Antibody variants against a Tol-Pal-associated thioesterase

The target is the Tol-Pal system-associated acyl-CoA thioesterase from Alphaproteobacteria: MTKIHQLPVRVYYEDTDAGGIVYHASYIRFAERGRTEMLRDAGFEHAQLFKEQGIAFAVVAMNINFRSPAKLDELLVVKTSISRLGGASMDMQQDIYRGGDLICEIKVTLVCIDNALKAVRLPQAVRDLFKSEV

The starting binder is an antibody Fv: VH: QVQLVQSGAEVKKPGASVKVSCKAFGYTFTARKIHWVRQAPGQGLEWVGWIDTRSGNTNYAQKFQGRVTMTRDTSISTAYMELSRLRSDDTAVYYCARQRHSTGDLPIWGQGTMVTVSS VL: DIQMTQSPSSVSASVGDRVTIACRASESIEYRLNWYQQRPGKAPQLLIYAASLLESGVPSRFSGSGSGTDFTLTINSLQPEDFATYYCQQVTTESTTFGGGTKLEIK

The site spans a target helix bearing Glu37, Arg40 and Asp41, the adjoining loop at Gly43, and strands bearing Gln6, Pro8, Arg10, Leu75 and Val77. Binder residues are marked VH or VL, and numbering is sequential along each chain. All structures, and all judgments that binding rises, falls or holds, are computed rather than measured. Each variant is made from and compared with the parent sequence, meaning the best design so far.

1. Problem: True or false: the VH S102E + VL Y49K variant is predicted to bind less tightly than the parent sequence. Solution: True, far less tightly. In the parent, VH Ser102 of CDR-H3 rests against target Glu37 and hydrogen-bonds to target Asp41 through both backbone and side chain. Framework residue VL Tyr49 hydrogen-bonds to target Gln6. The variant cannot be placed reliably on the target. Glutamate may be repelled by the acidic helix, but either mutation could be responsible. Neither is kept.

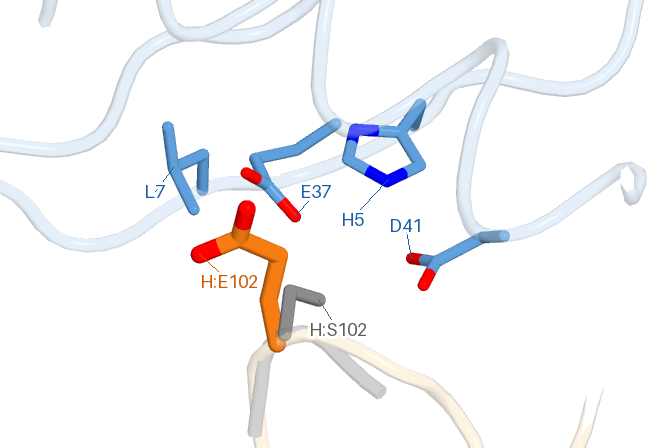
VH S102E is laid onto the parent's pose near target Glu37 and Asp41, with the old side chain gray, the new one orange and target residues blue. The close-ups each come from a single predicted structure, whose polar contacts are dashed; some don't hold up in repeat predictions, and the text doesn't count them.

2. Problem: Where does the VL Y31W variant land relative to the parent sequence? Solution: Far below it in predicted binding. VL Tyr31 of CDR-L1 lies against target Pro8 and Leu75, a nonpolar patch suited to an aromatic ring. With tryptophan, the binding arrangement becomes uncertain, perhaps because the larger ring does not fit. Tyrosine stays.

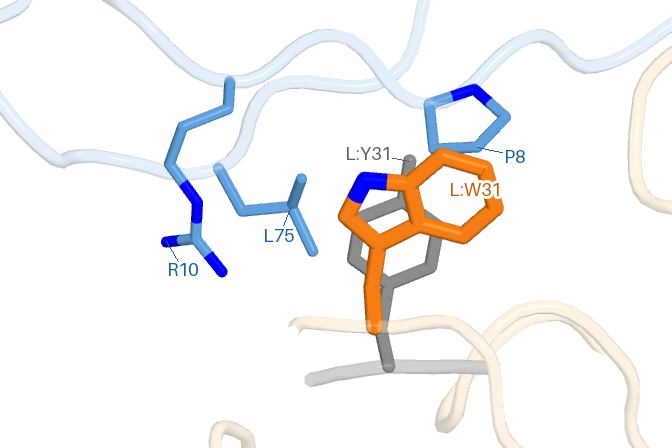
VL Y31W is shown with target Pro8, Arg10 and Leu75.

3. Problem: If the VH S102T variant were made, would it lose grip on the target? Solution: Yes, its predicted grip loosens greatly. Threonine retains a hydroxyl like the one VH Ser102 offers target Asp41, yet no dependable complex emerges. Its added methyl group may crowd the helix or turn the hydroxyl away. Serine is retained.

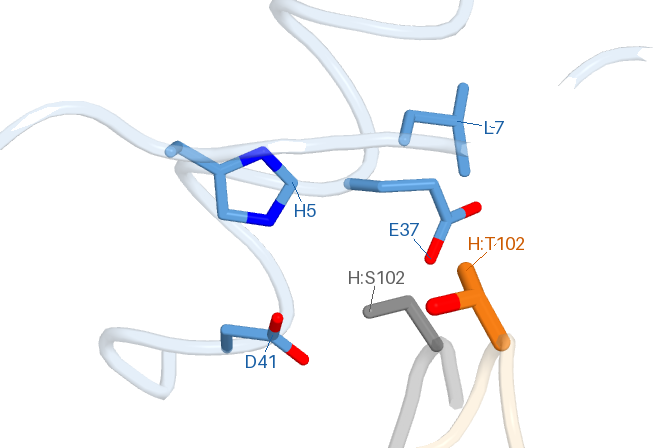
VH S102T appears among target His5, Leu7, Glu37 and Asp41.

4. Problem: Is binding better after VL L53T, or not? Solution: It is not; it is predicted to be much worse. VL Leu53 of CDR-L2 nestles against target Gln6 and Val77, whereas the variant's contacts cannot be assigned with confidence. Shorter and more polar, threonine probably covers this strand surface poorly. The parent stands.

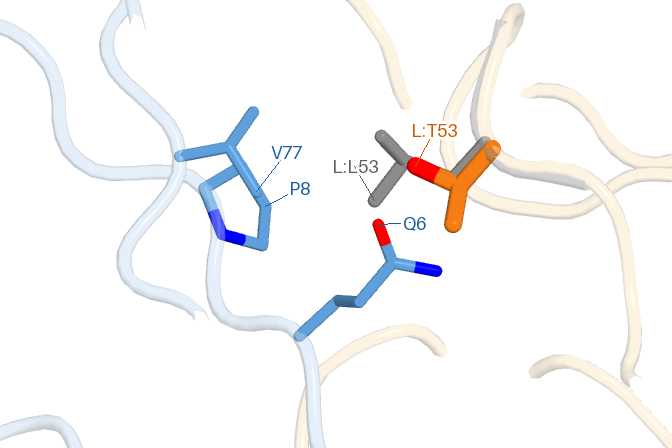
VL L53T is overlaid on the parent's pose beside target Gln6, Pro8 and Val77.

5. Problem: Would one expect the VH T103D + VL L54K variant to bind less well than the parent sequence? Solution: Yes, much weaker binding is expected. In the parent, VH Thr103 of CDR-H3 touches target Pro8, and VL Leu54 of CDR-L2 makes a backbone hydrogen bond to target Gln6. The variant has no trustworthy placement. Lysine could in principle preserve a backbone bond, which casts suspicion on a charged aspartate beside the target's proline, but the two effects are not separated. Both mutations are dropped.

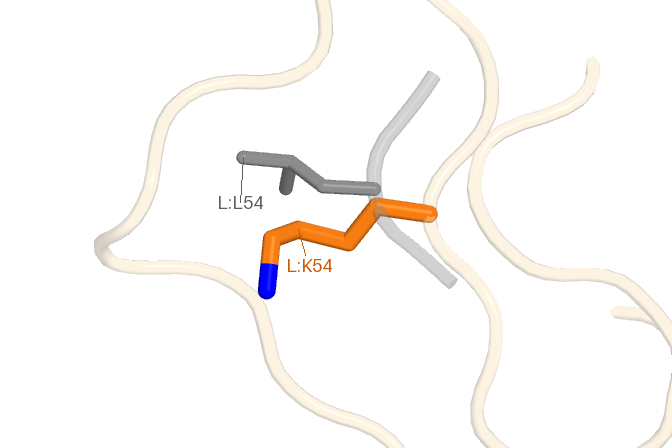
VL L54K is shown with no target residue near enough to draw.

6. Problem: Which label fits VH S102Q: beneficial, detrimental or neutral? Solution: Strongly detrimental to predicted binding. The hydrogen bonds from VH Ser102 to target Asp41 give way to an interface too uncertain to describe. Glutamine is uncharged and can form hydrogen bonds, so its length is the likelier problem. The parent is unchanged.

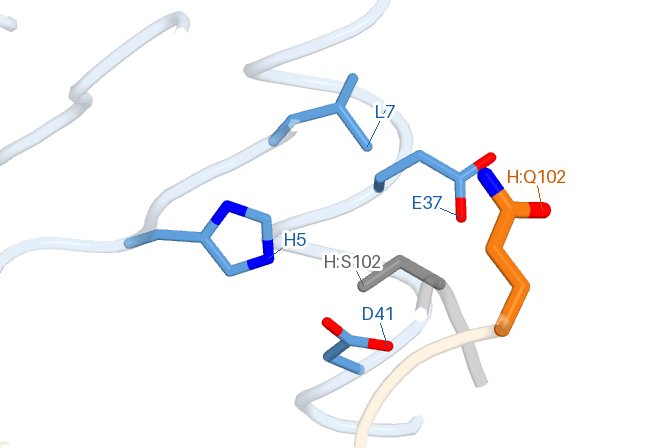
VH S102Q is superimposed on the parent's pose near target Glu37 and Asp41.

7. Problem: True or false: the VH R100S variant is predicted to bind less tightly than the parent sequence. Solution: True, by a wide margin. VH Arg100 of CDR-H3 leans against target Asp41, and with serine the model finds no convincing fit. Losing both reach and positive charge beside an acidic residue may explain this. Arginine stays.

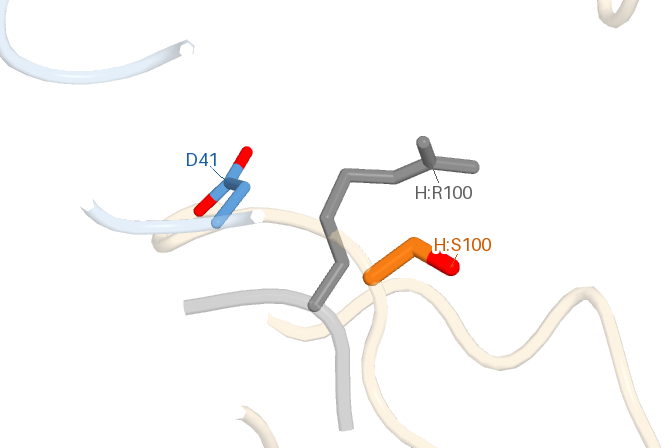
VH R100S is shown next to target Asp41.

8. Problem: Where does the VH T103L variant fall relative to the parent sequence? Solution: Far below it, by prediction. Leucine might seem a natural partner for target Pro8, which VH Thr103 touches, but the variant yields no reliable complex. The position may need a compact side chain, or threonine may help shape CDR-H3. The mutation is set aside.

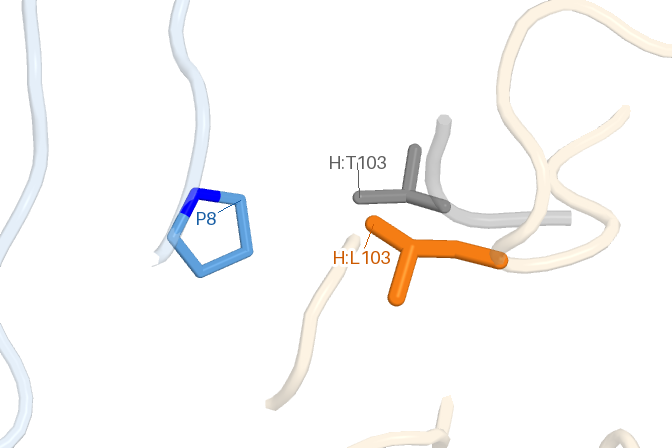
VH T103L is laid onto the parent's pose beside target Pro8.

9. Problem: Would the VH R32F variant lose grip on the target? Solution: No, its modelled grip tightens greatly. VH Arg32 of CDR-H1 lies against target Arg40 and Asp41, hydrogen-bonding to the backbone of the former and forming a salt bridge with the latter. VH Phe32 gives up those polar bonds and settles against target Asp41 and Gly43. Glycine leaves the backbone accessible, and covering it with a flat ring may be worth more than polar bonds that compete with water. This variant becomes the parent sequence.

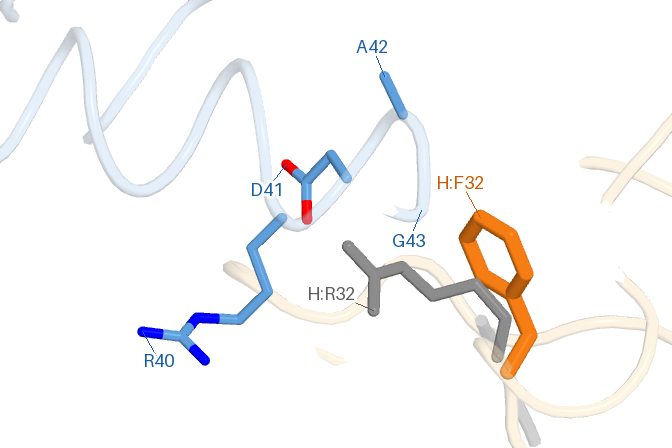
VH R32F appears with target Arg40, Asp41, Ala42 and Gly43.

10. Problem: Is binding better after VH S102Y + VL L53Y, or not? Solution: No, it is computed to be far worse. In the parent, VH Ser102 engages target Glu37 and Asp41, while VL Leu53 meets target Gln6 and Val77. Neither tyrosine can be located with confidence. A bulky ring could crowd either spot, and the pair does not reveal which matters more. Neither is carried forward.

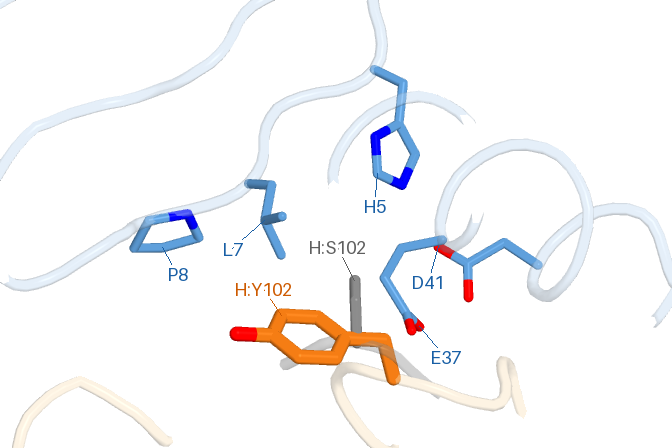
VH S102Y is shown among target His5, Leu7, Pro8, Glu37 and Asp41.

11. Problem: Would one anticipate weaker binding from VH L106F + VL E30D than from the parent sequence? Solution: No, better binding is predicted. VL Glu30 of CDR-L1 only grazes target Arg10, whereas VL Asp30 forms a salt bridge with it, perhaps because the shorter side chain positions the charge better. VH residue 106 in CDR-H3 makes no lasting target contact as either leucine or phenylalanine. The salt bridge is a plausible contributor, but an indirect effect of VH Phe106 cannot be excluded. Both mutations enter the parent sequence.

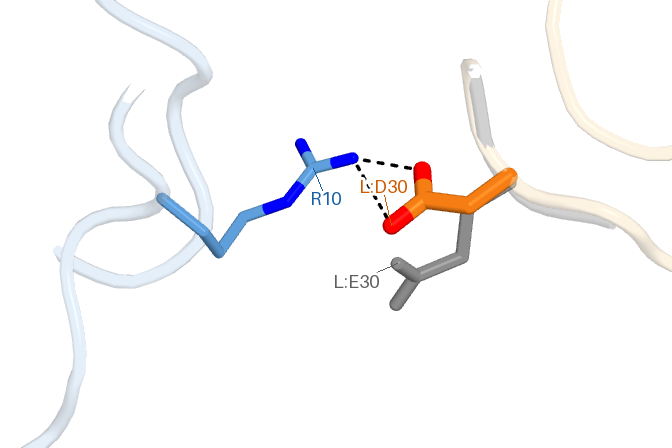
VL E30D is shown beside target Arg10.

12. Problem: Is VL L53N best labelled beneficial, detrimental or neutral? Solution: Detrimental, with a large predicted loss. VL Leu53 contacts target Gln6 and Val77, but asparagine keeps only the Gln6 contact. Elsewhere, VL Tyr49 loses its hydrogen bond to target Gln6, and VH His101 loses its backbone hydrogen bond to target Asp41. This suggests that leucine's nonpolar contact helps seat both chains. Leucine is retained.

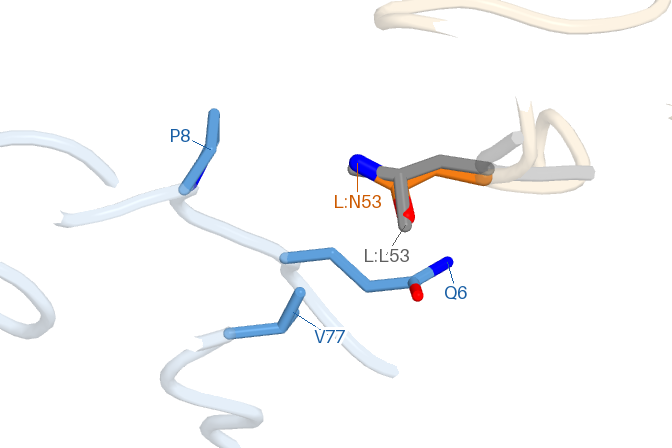
VL L53N appears with target Gln6, Pro8 and Val77.

13. Problem: True or false: the VH H101P variant is predicted to bind less tightly than the parent sequence. Solution: False; the prediction is tighter binding. VH His101 of CDR-H3 sits against target Arg40 and Asp41, with a backbone hydrogen bond to the latter. Proline still touches both residues but lacks that bond. The contacts alone do not explain the gain, although proline may stiffen the loop in a suitable shape. The mutation joins the parent sequence.

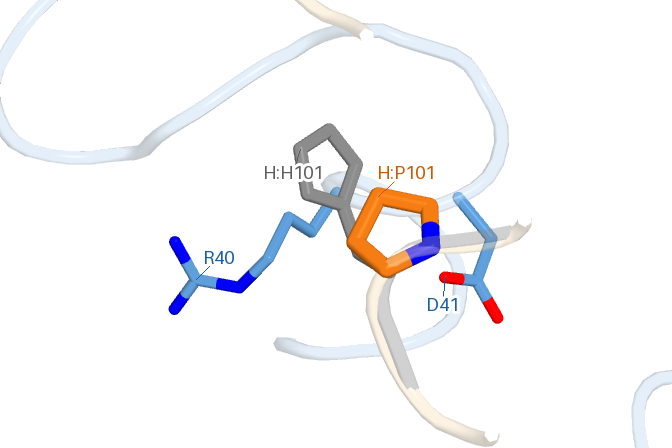
VH H101P is shown with target Arg40 and Asp41.

14. Problem: Where does the VH T28S variant stand relative to the parent sequence? Solution: About on par in predicted binding. VH residue 28 in CDR-H1 merely brushes target Gly43 as either threonine or serine, so the methyl group appears to matter little at this edge of the site. The parent keeps threonine.

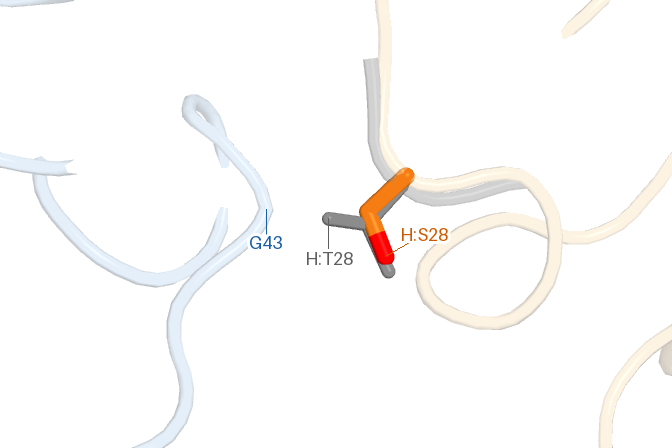
VH T28S is shown near target Gly43.

15. Problem: If the VH F32K + VH S102K variant were made, would its grip weaken? Solution: Yes, it is predicted to loosen sharply. VH Lys32 touches target Asp41 and hydrogen-bonds to its backbone, but lacks phenylalanine's contact with target Gly43. VH Lys102 lies against target Leu7 and Glu37 without serine's hydrogen bonds to target Asp41, and VH Pro101 also loses touch with that aspartate. Meanwhile, VH Arg100 gains a salt bridge to target Asp41, and VL Leu53 reaches target Pro8. These gains apparently fail to offset the losses, though each lysine's share is unknown. Both mutations are discarded.

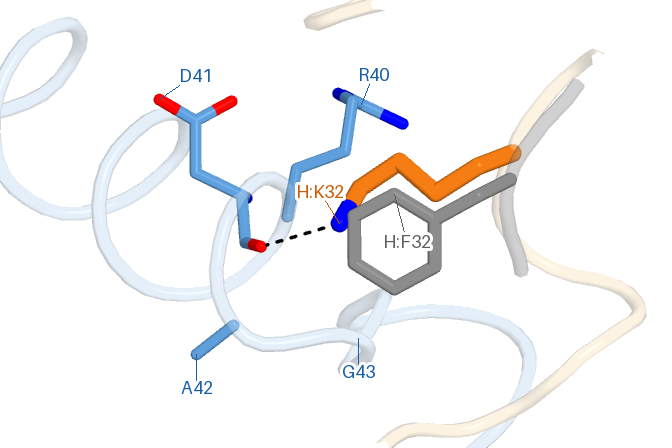
VH F32K appears beside target Arg40, Asp41, Ala42 and Gly43.

16. Problem: Does binding improve after VH F32R, or not? Solution: It does not; predicted binding is worse. The restored VH Arg32 touches target Asp41 and hydrogen-bonds to its backbone, but the ring's contact with target Gly43 disappears, and the starting design's salt bridge does not return. As in variant 9, covering this surface seems more useful than adding a polar bond. Phenylalanine stays.

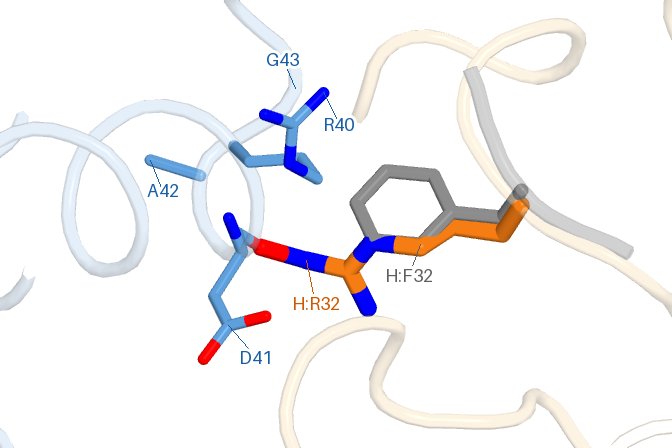
VH F32R is shown with target Arg40, Asp41, Ala42 and Gly43.

The best design overall is variant 13, which carries VH R32F + VH H101P + VH L106F + VL E30D and is predicted to bind far better than the start, with a confidently modelled interface.

Its sequence is: VH: QVQLVQSGAEVKKPGASVKVSCKAFGYTFTAFKIHWVRQAPGQGLEWVGWIDTRSGNTNYAQKFQGRVTMTRDTSISTAYMELSRLRSDDTAVYYCARQRPSTGDFPIWGQGTMVTVSS VL: DIQMTQSPSSVSASVGDRVTIACRASESIDYRLNWYQQRPGKAPQLLIYAASLLESGVPSRFSGSGSGTDFTLTINSLQPEDFATYYCQQVTTESTTFGGGTKLEIK

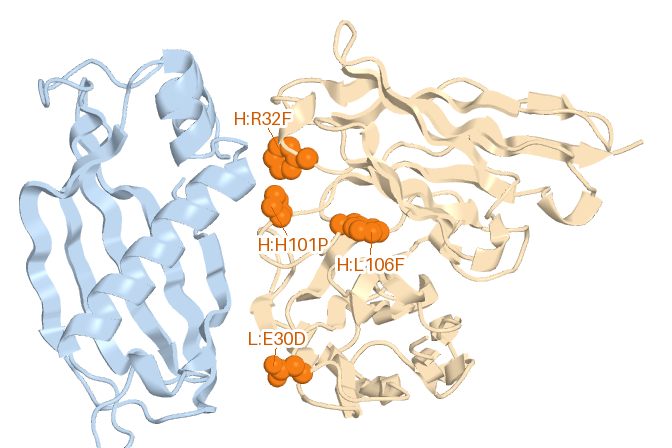
The whole final complex shows the target in pale blue and the binder in pale orange, with side chains that differ from the start as orange spheres.

Along the target helix and loop, the predictions favor a close fit around Asp41 and Gly43. VH Ser102 supplies a small side chain and hydrogen bonds to the aspartate, while VH Arg100 and VH Pro101 rest against it. At VH position 32, an aromatic ring reaching target Gly43 is preferred to arginine.

On the target strands, the predictions favor compact VH Thr103 at Pro8, aromatic VL Tyr31 over Pro8 and Leu75, and nonpolar VL Leu53 against Gln6 and Val77. VL Tyr49 and the backbone of VL Leu54 hydrogen-bond to target Gln6, though neither position is varied alone. A short acidic side chain at VL position 30 pairs with target Arg10 and is favored in combination with VH Phe106.

The predictions argue against enlarging VH Ser102, even to threonine, placing tryptophan at VL position 31 or leucine at VH position 103, shortening VH Arg100 to serine, or replacing VL Leu53 with a small polar residue. Overall, they suggest that side-chain size and shape count for more at this site than simply adding hydrogen bonds or salt bridges.